Side-chain replacements in a minibinder against RelE

The surface that this binder covered on RelE, a bacterial addiction module toxin, was mostly helical: a stretch of hydrophobic and small side chains, bordered by lysines and acidic residues, with a tryptophan from a strand alongside. All structures and outcomes here were computed rather than measured, so read every effect on binding as a prediction.

Target sequence: MRLEWTCPAINDLKSAGDYVAKDNPGAAKHMAERVWEAVEYLADYPNMGRPGRVAQTRELVISGTPFIAVYWVTGGIVQILRILHHARRWP

Starting binder, 87 residues: SLEMKLRRLRRKFFLLDMNHYVDVSGVEYAVERKRERYQRKNGGELTPEQEKELEEIESTKVTKLTKSYKKKLQELIDEKEEVLRNA

Here is the predicted structure of the unmutated complex.
């Protein structure tokens, strides 16, 4: 299945990386690797995440990070909508 | 396999962009911390000489990072073309 990153999701990851990089640039790069790997599994396992807070979305907890990926599946495409800290209120 | 090679390339492109963003952010943060130290030392605003120094440091470091990024990006573009040519 195709997997696409939305601009908000890319910007979320960049903002998270910027925050972490202030103290630990290596940790920020490692986080990006962990996020990529977890999210890529959704191309093969689109139902792996739990039903999301917003109707028709799903949420994947990203192991080894405090983040979740908010995504949905439409027209044979997995769209990554947001990368959020799991404690953050969203929407 | 072709699928595996393309997946590996997508990862490389994604991480190249994220790592470059993180590296530039680190330079900007380091310069900001040095600015704060000058402000404390001066009890206020930077001197024109201090301002010029910080601008030159940031510009030099970001330019070096951008050159490295562009070189790596071109290498990935070339790799992708080779993978597709051999498919």
């Amino acid at each position: 299945m195709r997997l696409e990153w939305t601009c908000p999701a890319i910007n979320d990851l960049k903002s998270a990386g910027d925050y972490v990089a202030k103290d630990n640039p290596g940790a920020a790069k490692h986080m990006a690797e962990r996020v990529w790997e977890a999210v890529e599994y959704l191309a093969d396992y689109p139902n792996m995440g739990r039903p999301g807070r917003v109707a028709q979305t799903r949420e994947l907890v990203i192991s080894g990070t405090p983040f979740i990926a908010v995504y949905w599946v439409t027209g044979g495409i997995v769209q990554i909508l947001r990368i959020l800290h799991h404690a953050r209120r969203w929407p | 396999s072709l699928e595996m090679k393309l997946r590996r390339l997508r990862r490389k492109f994604f991480l190249l962009d994220m790592n470059h963003y993180v590296d530039v952010s680190g330079v900007e943060y380091a310069v900001e911390r040095k600015r704060e130290r000058y402000q404390r030392k001066n009890g206020g605003e930077l001197t024109p000489e201090q301002e010029k120094e910080l601008e030159e440091i940031e510009s030099t470091k970001v330019t070096k990072l951008t050159k490295s990024y562009k070189k790596k990006l071109q290498e990935l573009i070339d790799e992708k073309e080779e993978v597709l040519r051999n498919a």

The binder met the target with its first helix. Each mutant was compared with the parent sequence, meaning the best design up to that point, and replacements were carried forward only where stated.

1. The L15->I mutant was predicted to bind less tightly than the parent sequence. Binder L15 had rested against target A32 and E33, whereas the mutant could not be placed reliably on the target. Isoleucine is equally hydrophobic but branches next to the backbone, which may have suited this helical contact less well.

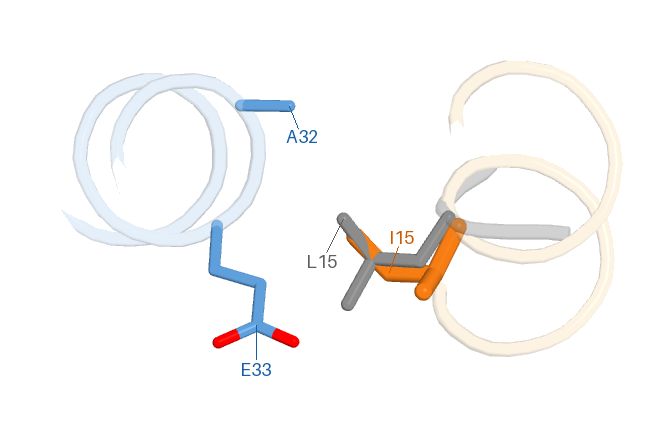
Binder L15->I beside target A32 and E33, with the old side chain gray, the new one orange and target residues blue. In every panel, a dashed line is a polar contact in that particular model; only those that persist from model to model count as bonds in the text.

2. Under F14->L + L15->V, computed affinity went down sharply. Binder F14 had lain against target W5, L13 and W36, and binder L15 against target A32 and E33. No dependable complex emerged. Shrinking both side chains probably left the hydrophobic surface poorly covered, though their effects could not be separated.

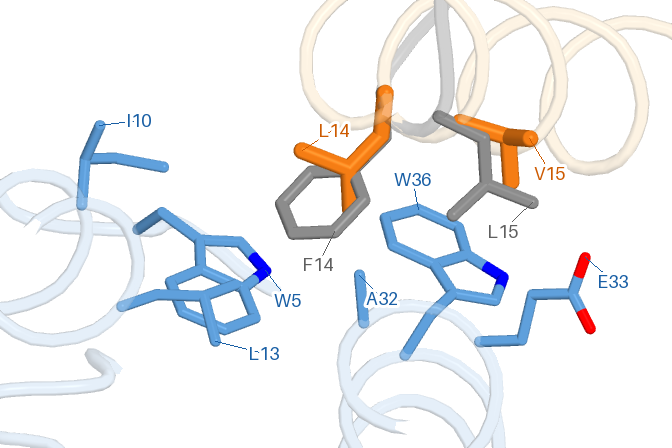
Binder F14->L + L15->V laid onto the parent's pose, with target W5, I10, L13, A32, E33 and W36.

3. Given L15->I + Y21->E, the expectation was greatly diminished binding. Binder Y21 had leaned on target K14, but the mutant's placement was uncertain. Since this fared worse than L15->I alone, the glutamate probably added harm, perhaps by removing a ring from the lysine's hydrocarbon stem.

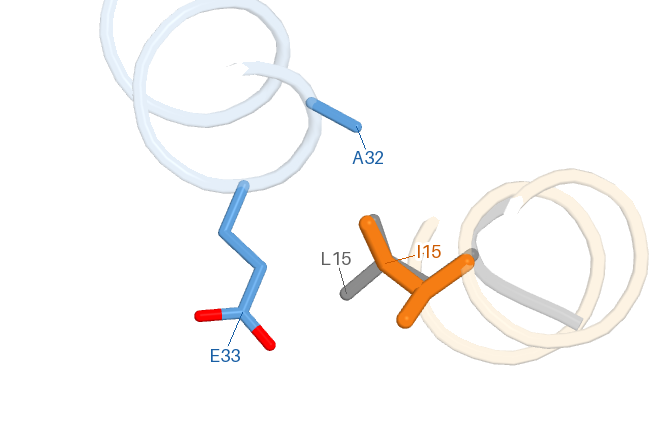
Binder L15->I with target A32 and E33.

4. With G26->A in place, the binder was predicted to hold the target far better. Binder G26 had made no consistent contact, while alanine touched target P25. The methyl group likely filled a small gap, and alanine also favors a helix more than glycine does. Although binder R7 lost its salt bridge to target D44, this mutant became the parent sequence.

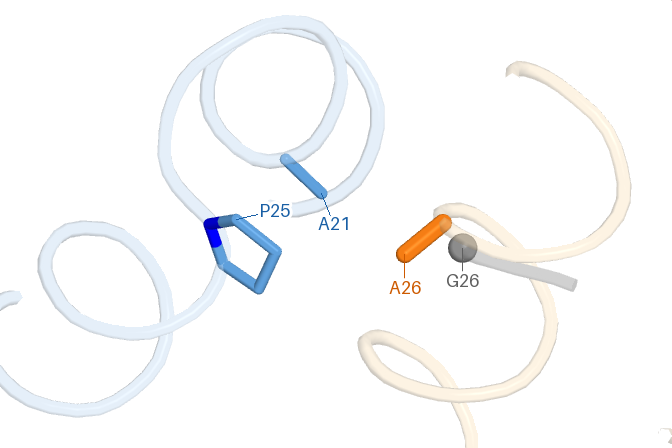
Binder G26->A with target A21 and P25.

5. The binder was changed by D23->Q, and a severe impairment of modelled binding followed. Binder D23 had formed a salt bridge with target K29, and the glutamine version found no convincing bound arrangement. An amide can hydrogen-bond but is neutral, suggesting that the negative charge mattered.

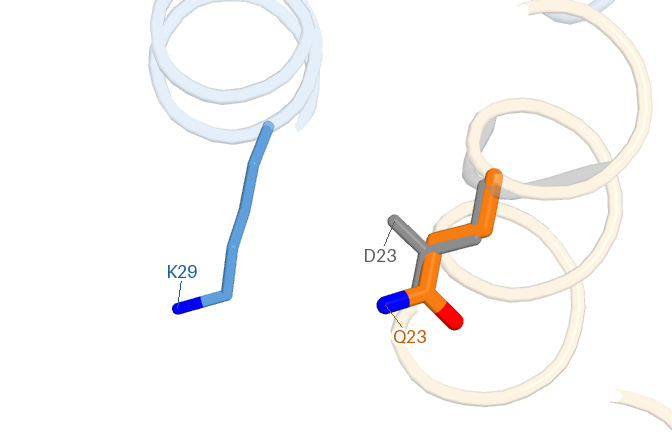
Binder D23->Q with target K29.

6. The R11->E + D17->L mutant was expected to bind far less tightly than the parent sequence. Binder R11 had lain against target W36 and paired with target E37, while binder D17 had paired with target K14. The new contacts could not be established. Reversing one charge and removing the other presumably spoiled both pairings.

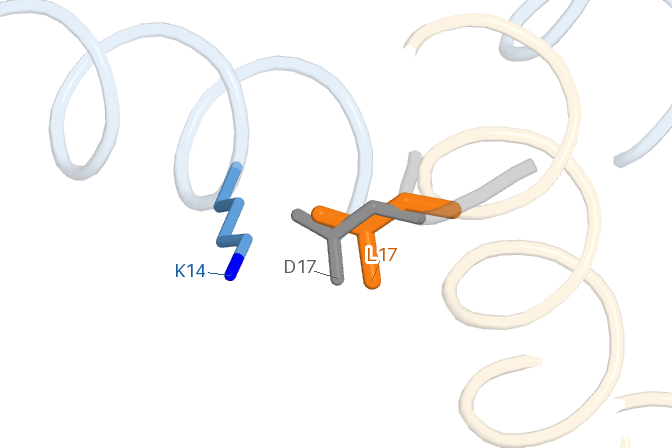
Binder D17->L laid onto the parent's pose, with target K14.

7. Under M18->F + Y21->F, predicted affinity went up. Binder M18 had touched target I10, L13, K14 and A32; phenylalanine gave up I10, kept the others and added G17 and A28. Such small target residues plausibly left room for a flat ring. Binder F21 met target K14 and D18, as the tyrosine had. Elsewhere, binder R11 lost its salt bridge to target E37, and binder F14 and S25 stopped packing against target I10 and D18, respectively. Neither replacement was tested alone, and both joined G26->A in the parent sequence.

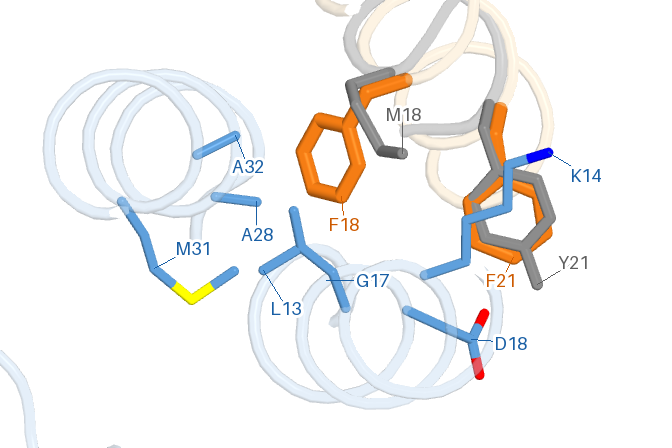
Binder M18->F + Y21->F with target L13, K14, G17, D18, A28, M31 and A32.

8. Given F14->M, binding was computed to be much diminished. Methionine kept target W36 and reached I10, but lost W5 and L13. Binder R7 also let go of target E40, which paired with binder R11 instead, and binder R10 came off target W36. A flexible chain apparently could not substitute for a broad ring beside the target's tryptophans.

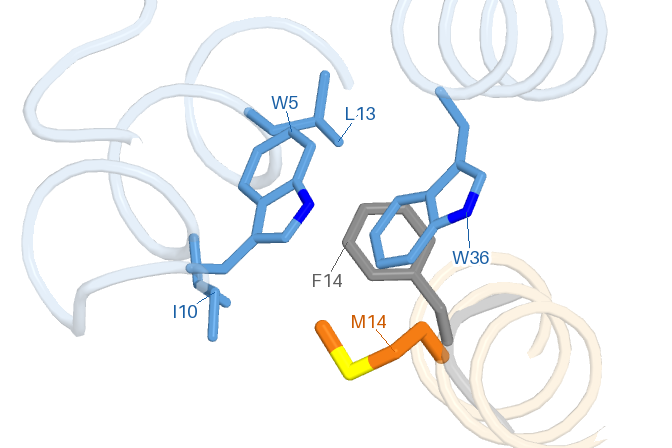
Binder F14->M with target W5, I10, L13 and W36.

9. With K72->Q in place, the binder was predicted to bind worse. This position lay in the binder's second helix, and neither lysine nor glutamine made lasting contact with the target. The contacts did not explain the result.

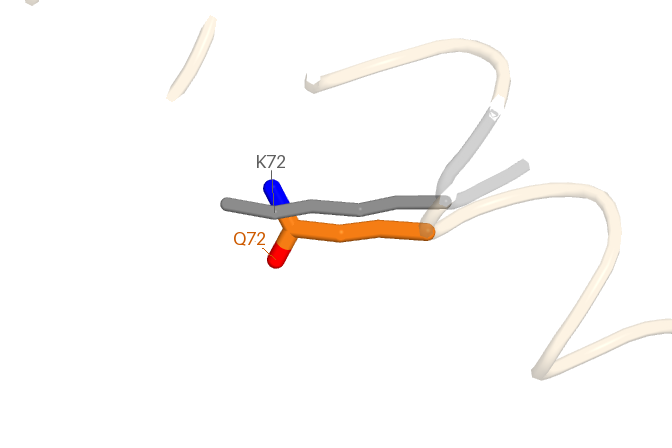
Binder K72->Q, with no target residue close enough to be drawn.

10. The replacements F18->W + A26->L brought a large impairment in predicted binding. Binder F18 had sat among target L13, K14, G17, A28 and A32, and binder A26 against target P25. The mutant gave no trustworthy structure of the complex. Both side chains grew, so crowding at either site was a reasonable suspicion.

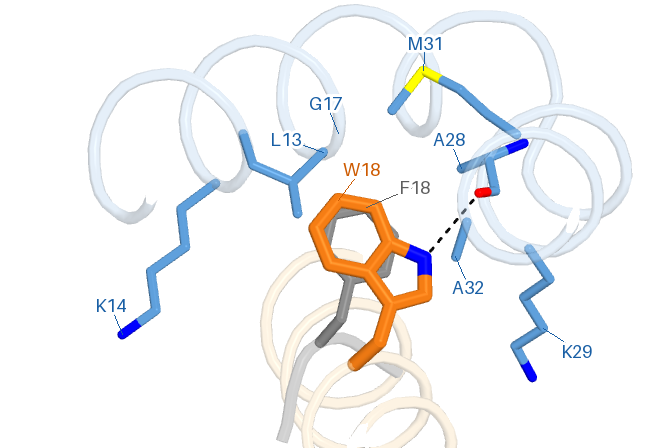
Binder F18->W with target L13, K14, G17, A28, K29, M31 and A32.

11. The F18->D + Y29->H mutant was predicted to bind much less tightly than the parent sequence. Binder F18 had covered a largely nonpolar patch, while binder Y29 had hydrogen-bonded to target D18 and rested against target D18 and K22. How the mutant would sit remained unresolved. Burying an aspartate was probably costly, though the histidine may have contributed.

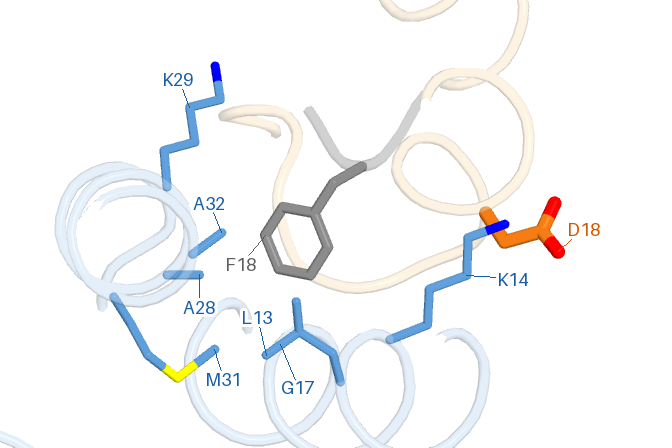
Binder F18->D laid onto the parent's pose, with target L13, K14, G17, A28, K29, M31 and A32.

12. Under A26->F, modelled affinity fell steeply. Phenylalanine still touched target P25, and binder R10 even gained a salt bridge to target E40, so the contacts alone did not account for the drop. With alanine ahead of both glycine and phenylalanine, the likeliest reading was a space suited to about one methyl group.

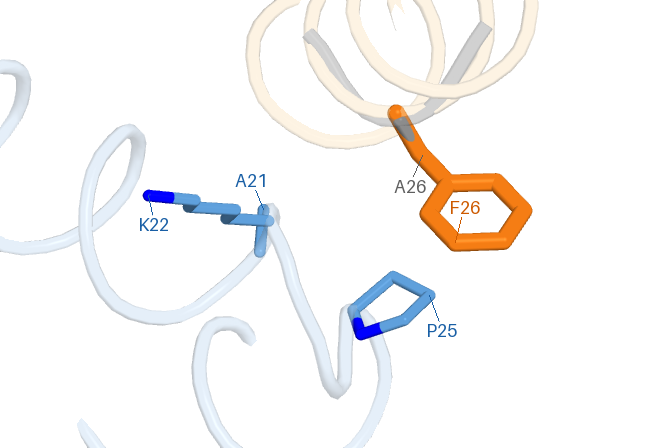
Binder A26->F with target A21, K22 and P25.

13. Given F18->Y + F21->S, diminished binding was expected. Binder Y18 kept the phenylalanine's contacts and added a hydrogen bond to the backbone of target A28, but binder S21 no longer held target K14 or D18. Binder F14 traded target W5 for I10, and binder R10 took over target E40 from binder R7 while hydrogen-bonding to the backbone of target L3. The new polar contacts may have been too little to offset the missing ring.

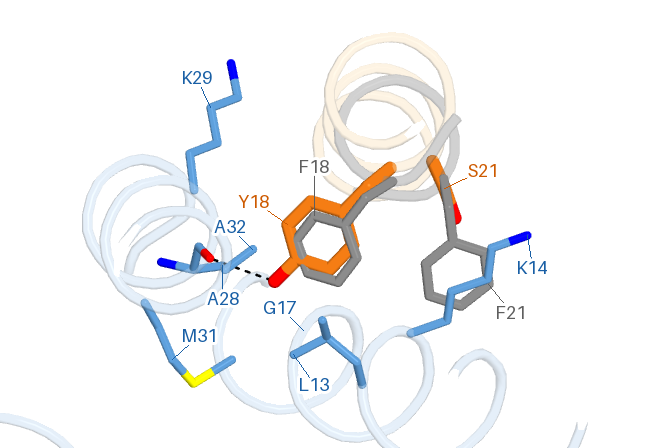
Binder F18->Y + F21->S with target L13, K14, G17, A28, K29, M31 and A32.

14. With F18->Y + F21->E in place, the prediction was far worse binding. Binder E21 only grazed target K14, which also lost its salt bridge to binder D17. Binder Y18 again bonded to the backbone of target A28 but left target L13, binder F14 traded target W5 for I10, and binder R7 lost target E40. Only position 21 differed from the previous mutant, so glutamate appeared worse than serine there, possibly through repulsion from target D18.

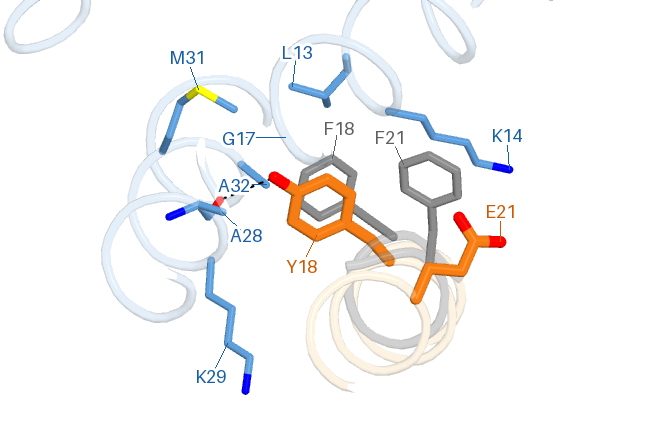
Binder F18->Y + F21->E with target L13, K14, G17, A28, K29, M31 and A32.

15. The binder was changed by F21->S + Y29->W, and computed binding suffered. Serine again gave up target K14 and D18, while tryptophan kept target K22 but lost the tyrosine's packing and hydrogen bond with target D18. Binder R10 gained links to target E40 and the target L3 backbone, and binder F14 shifted from target W5 to I10. Thinner coverage around target D18 was a possible cause, with neither replacement isolated.

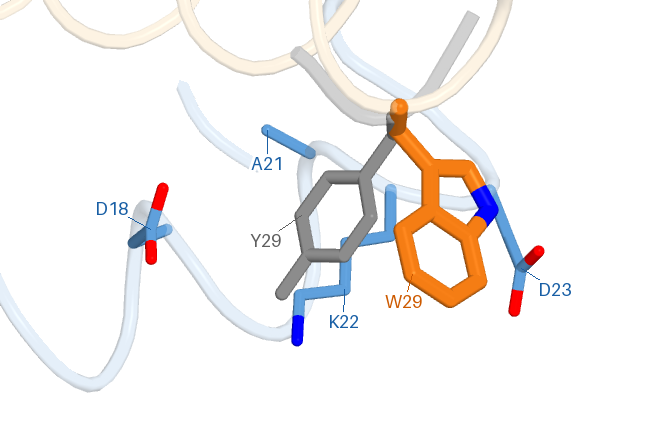
Binder Y29->W with target D18, A21, K22 and D23.

16. The Y29->E mutant was expected to bind less tightly than the parent sequence. Glutamate lost the tyrosine's hold on target D18 and merely brushed target K22, and binder A26 came away from target P25. The site seemed to prefer a ring with a hydrogen-bond donor over an acid, despite the nearby lysine.

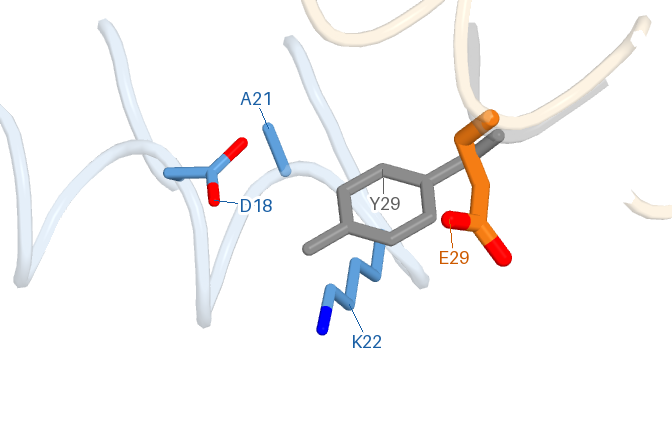
Binder Y29->E with target D18, A21 and K22.

17. Under R7->H + F14->L, predicted affinity dropped a long way. Binder R7 had paired with target E40, and binder F14 had spanned target W5, L13 and W36; the mutant had no reliable binding mode. The result fitted the other losses of the F14 ring, although a shorter, mostly neutral histidine could also have hurt.

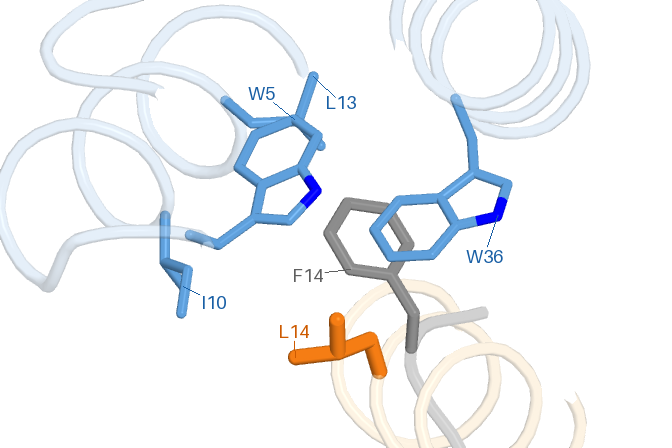
Binder F14->L with target W5, I10, L13 and W36.

18. Given R7->I + D17->E, modelled binding was greatly diminished. Binder I7 scarcely reached target E40, the arginine's former partner, whereas binder E17 preserved the salt bridge to target K14. Binder R10 and F14 also lost target W36 and W5, respectively. Removing the arginine may have loosened that end of the interface, but the longer acid could not be ruled out.

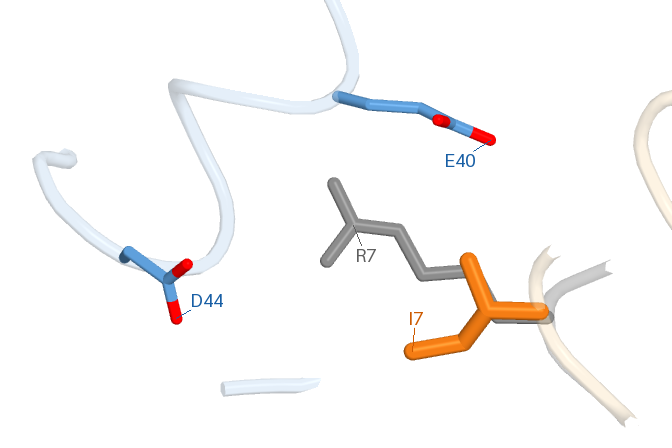
Binder R7->I with target E40 and D44.

The best design overall was mutant 7, carrying M18->F + Y21->F + G26->A, and it was predicted to bind far better than the start.

Final sequence: SLEMKLRRLRRKFFLLDFNHFVDVSAVEYAVERKRERYQRKNGGELTPEQEKELEEIESTKVTKLTKSYKKKLQELIDEKEEVLRNA

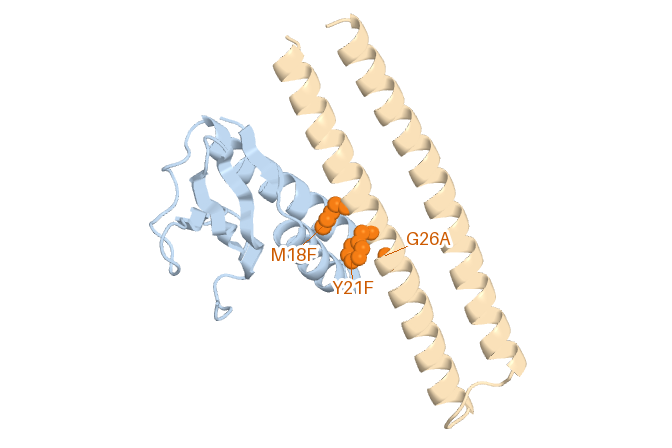
The whole final complex, with the target pale blue, the binder pale orange and the side chains from M18->F + Y21->F + G26->A as orange spheres.

For this face of RelE, the predictions favored a binder helix with an aromatic center: F14 against target W5, L13 and W36, F18 over target G17, A28 and A32, and F21 along target K14 and D18. Around those rings, they preferred leucine at binder position 15, alanine at 26 facing target P25, and tyrosine at 29 hydrogen-bonding to target D18. Complementary charges completed the interface, with binder D23, R7 and D17 paired to target K29, E40 and K14, respectively, though only D23 was tested alone.

On the binder, the predictions argued against a nonaromatic residue at 14, branching next to the backbone at 15, a neutral amide at 23, glycine or bulk at 26, and glutamate at 21 or 29. Serine at 21 and aspartate, tryptophan or tyrosine at 18 also looked unfavorable, but were seen only alongside other replacements.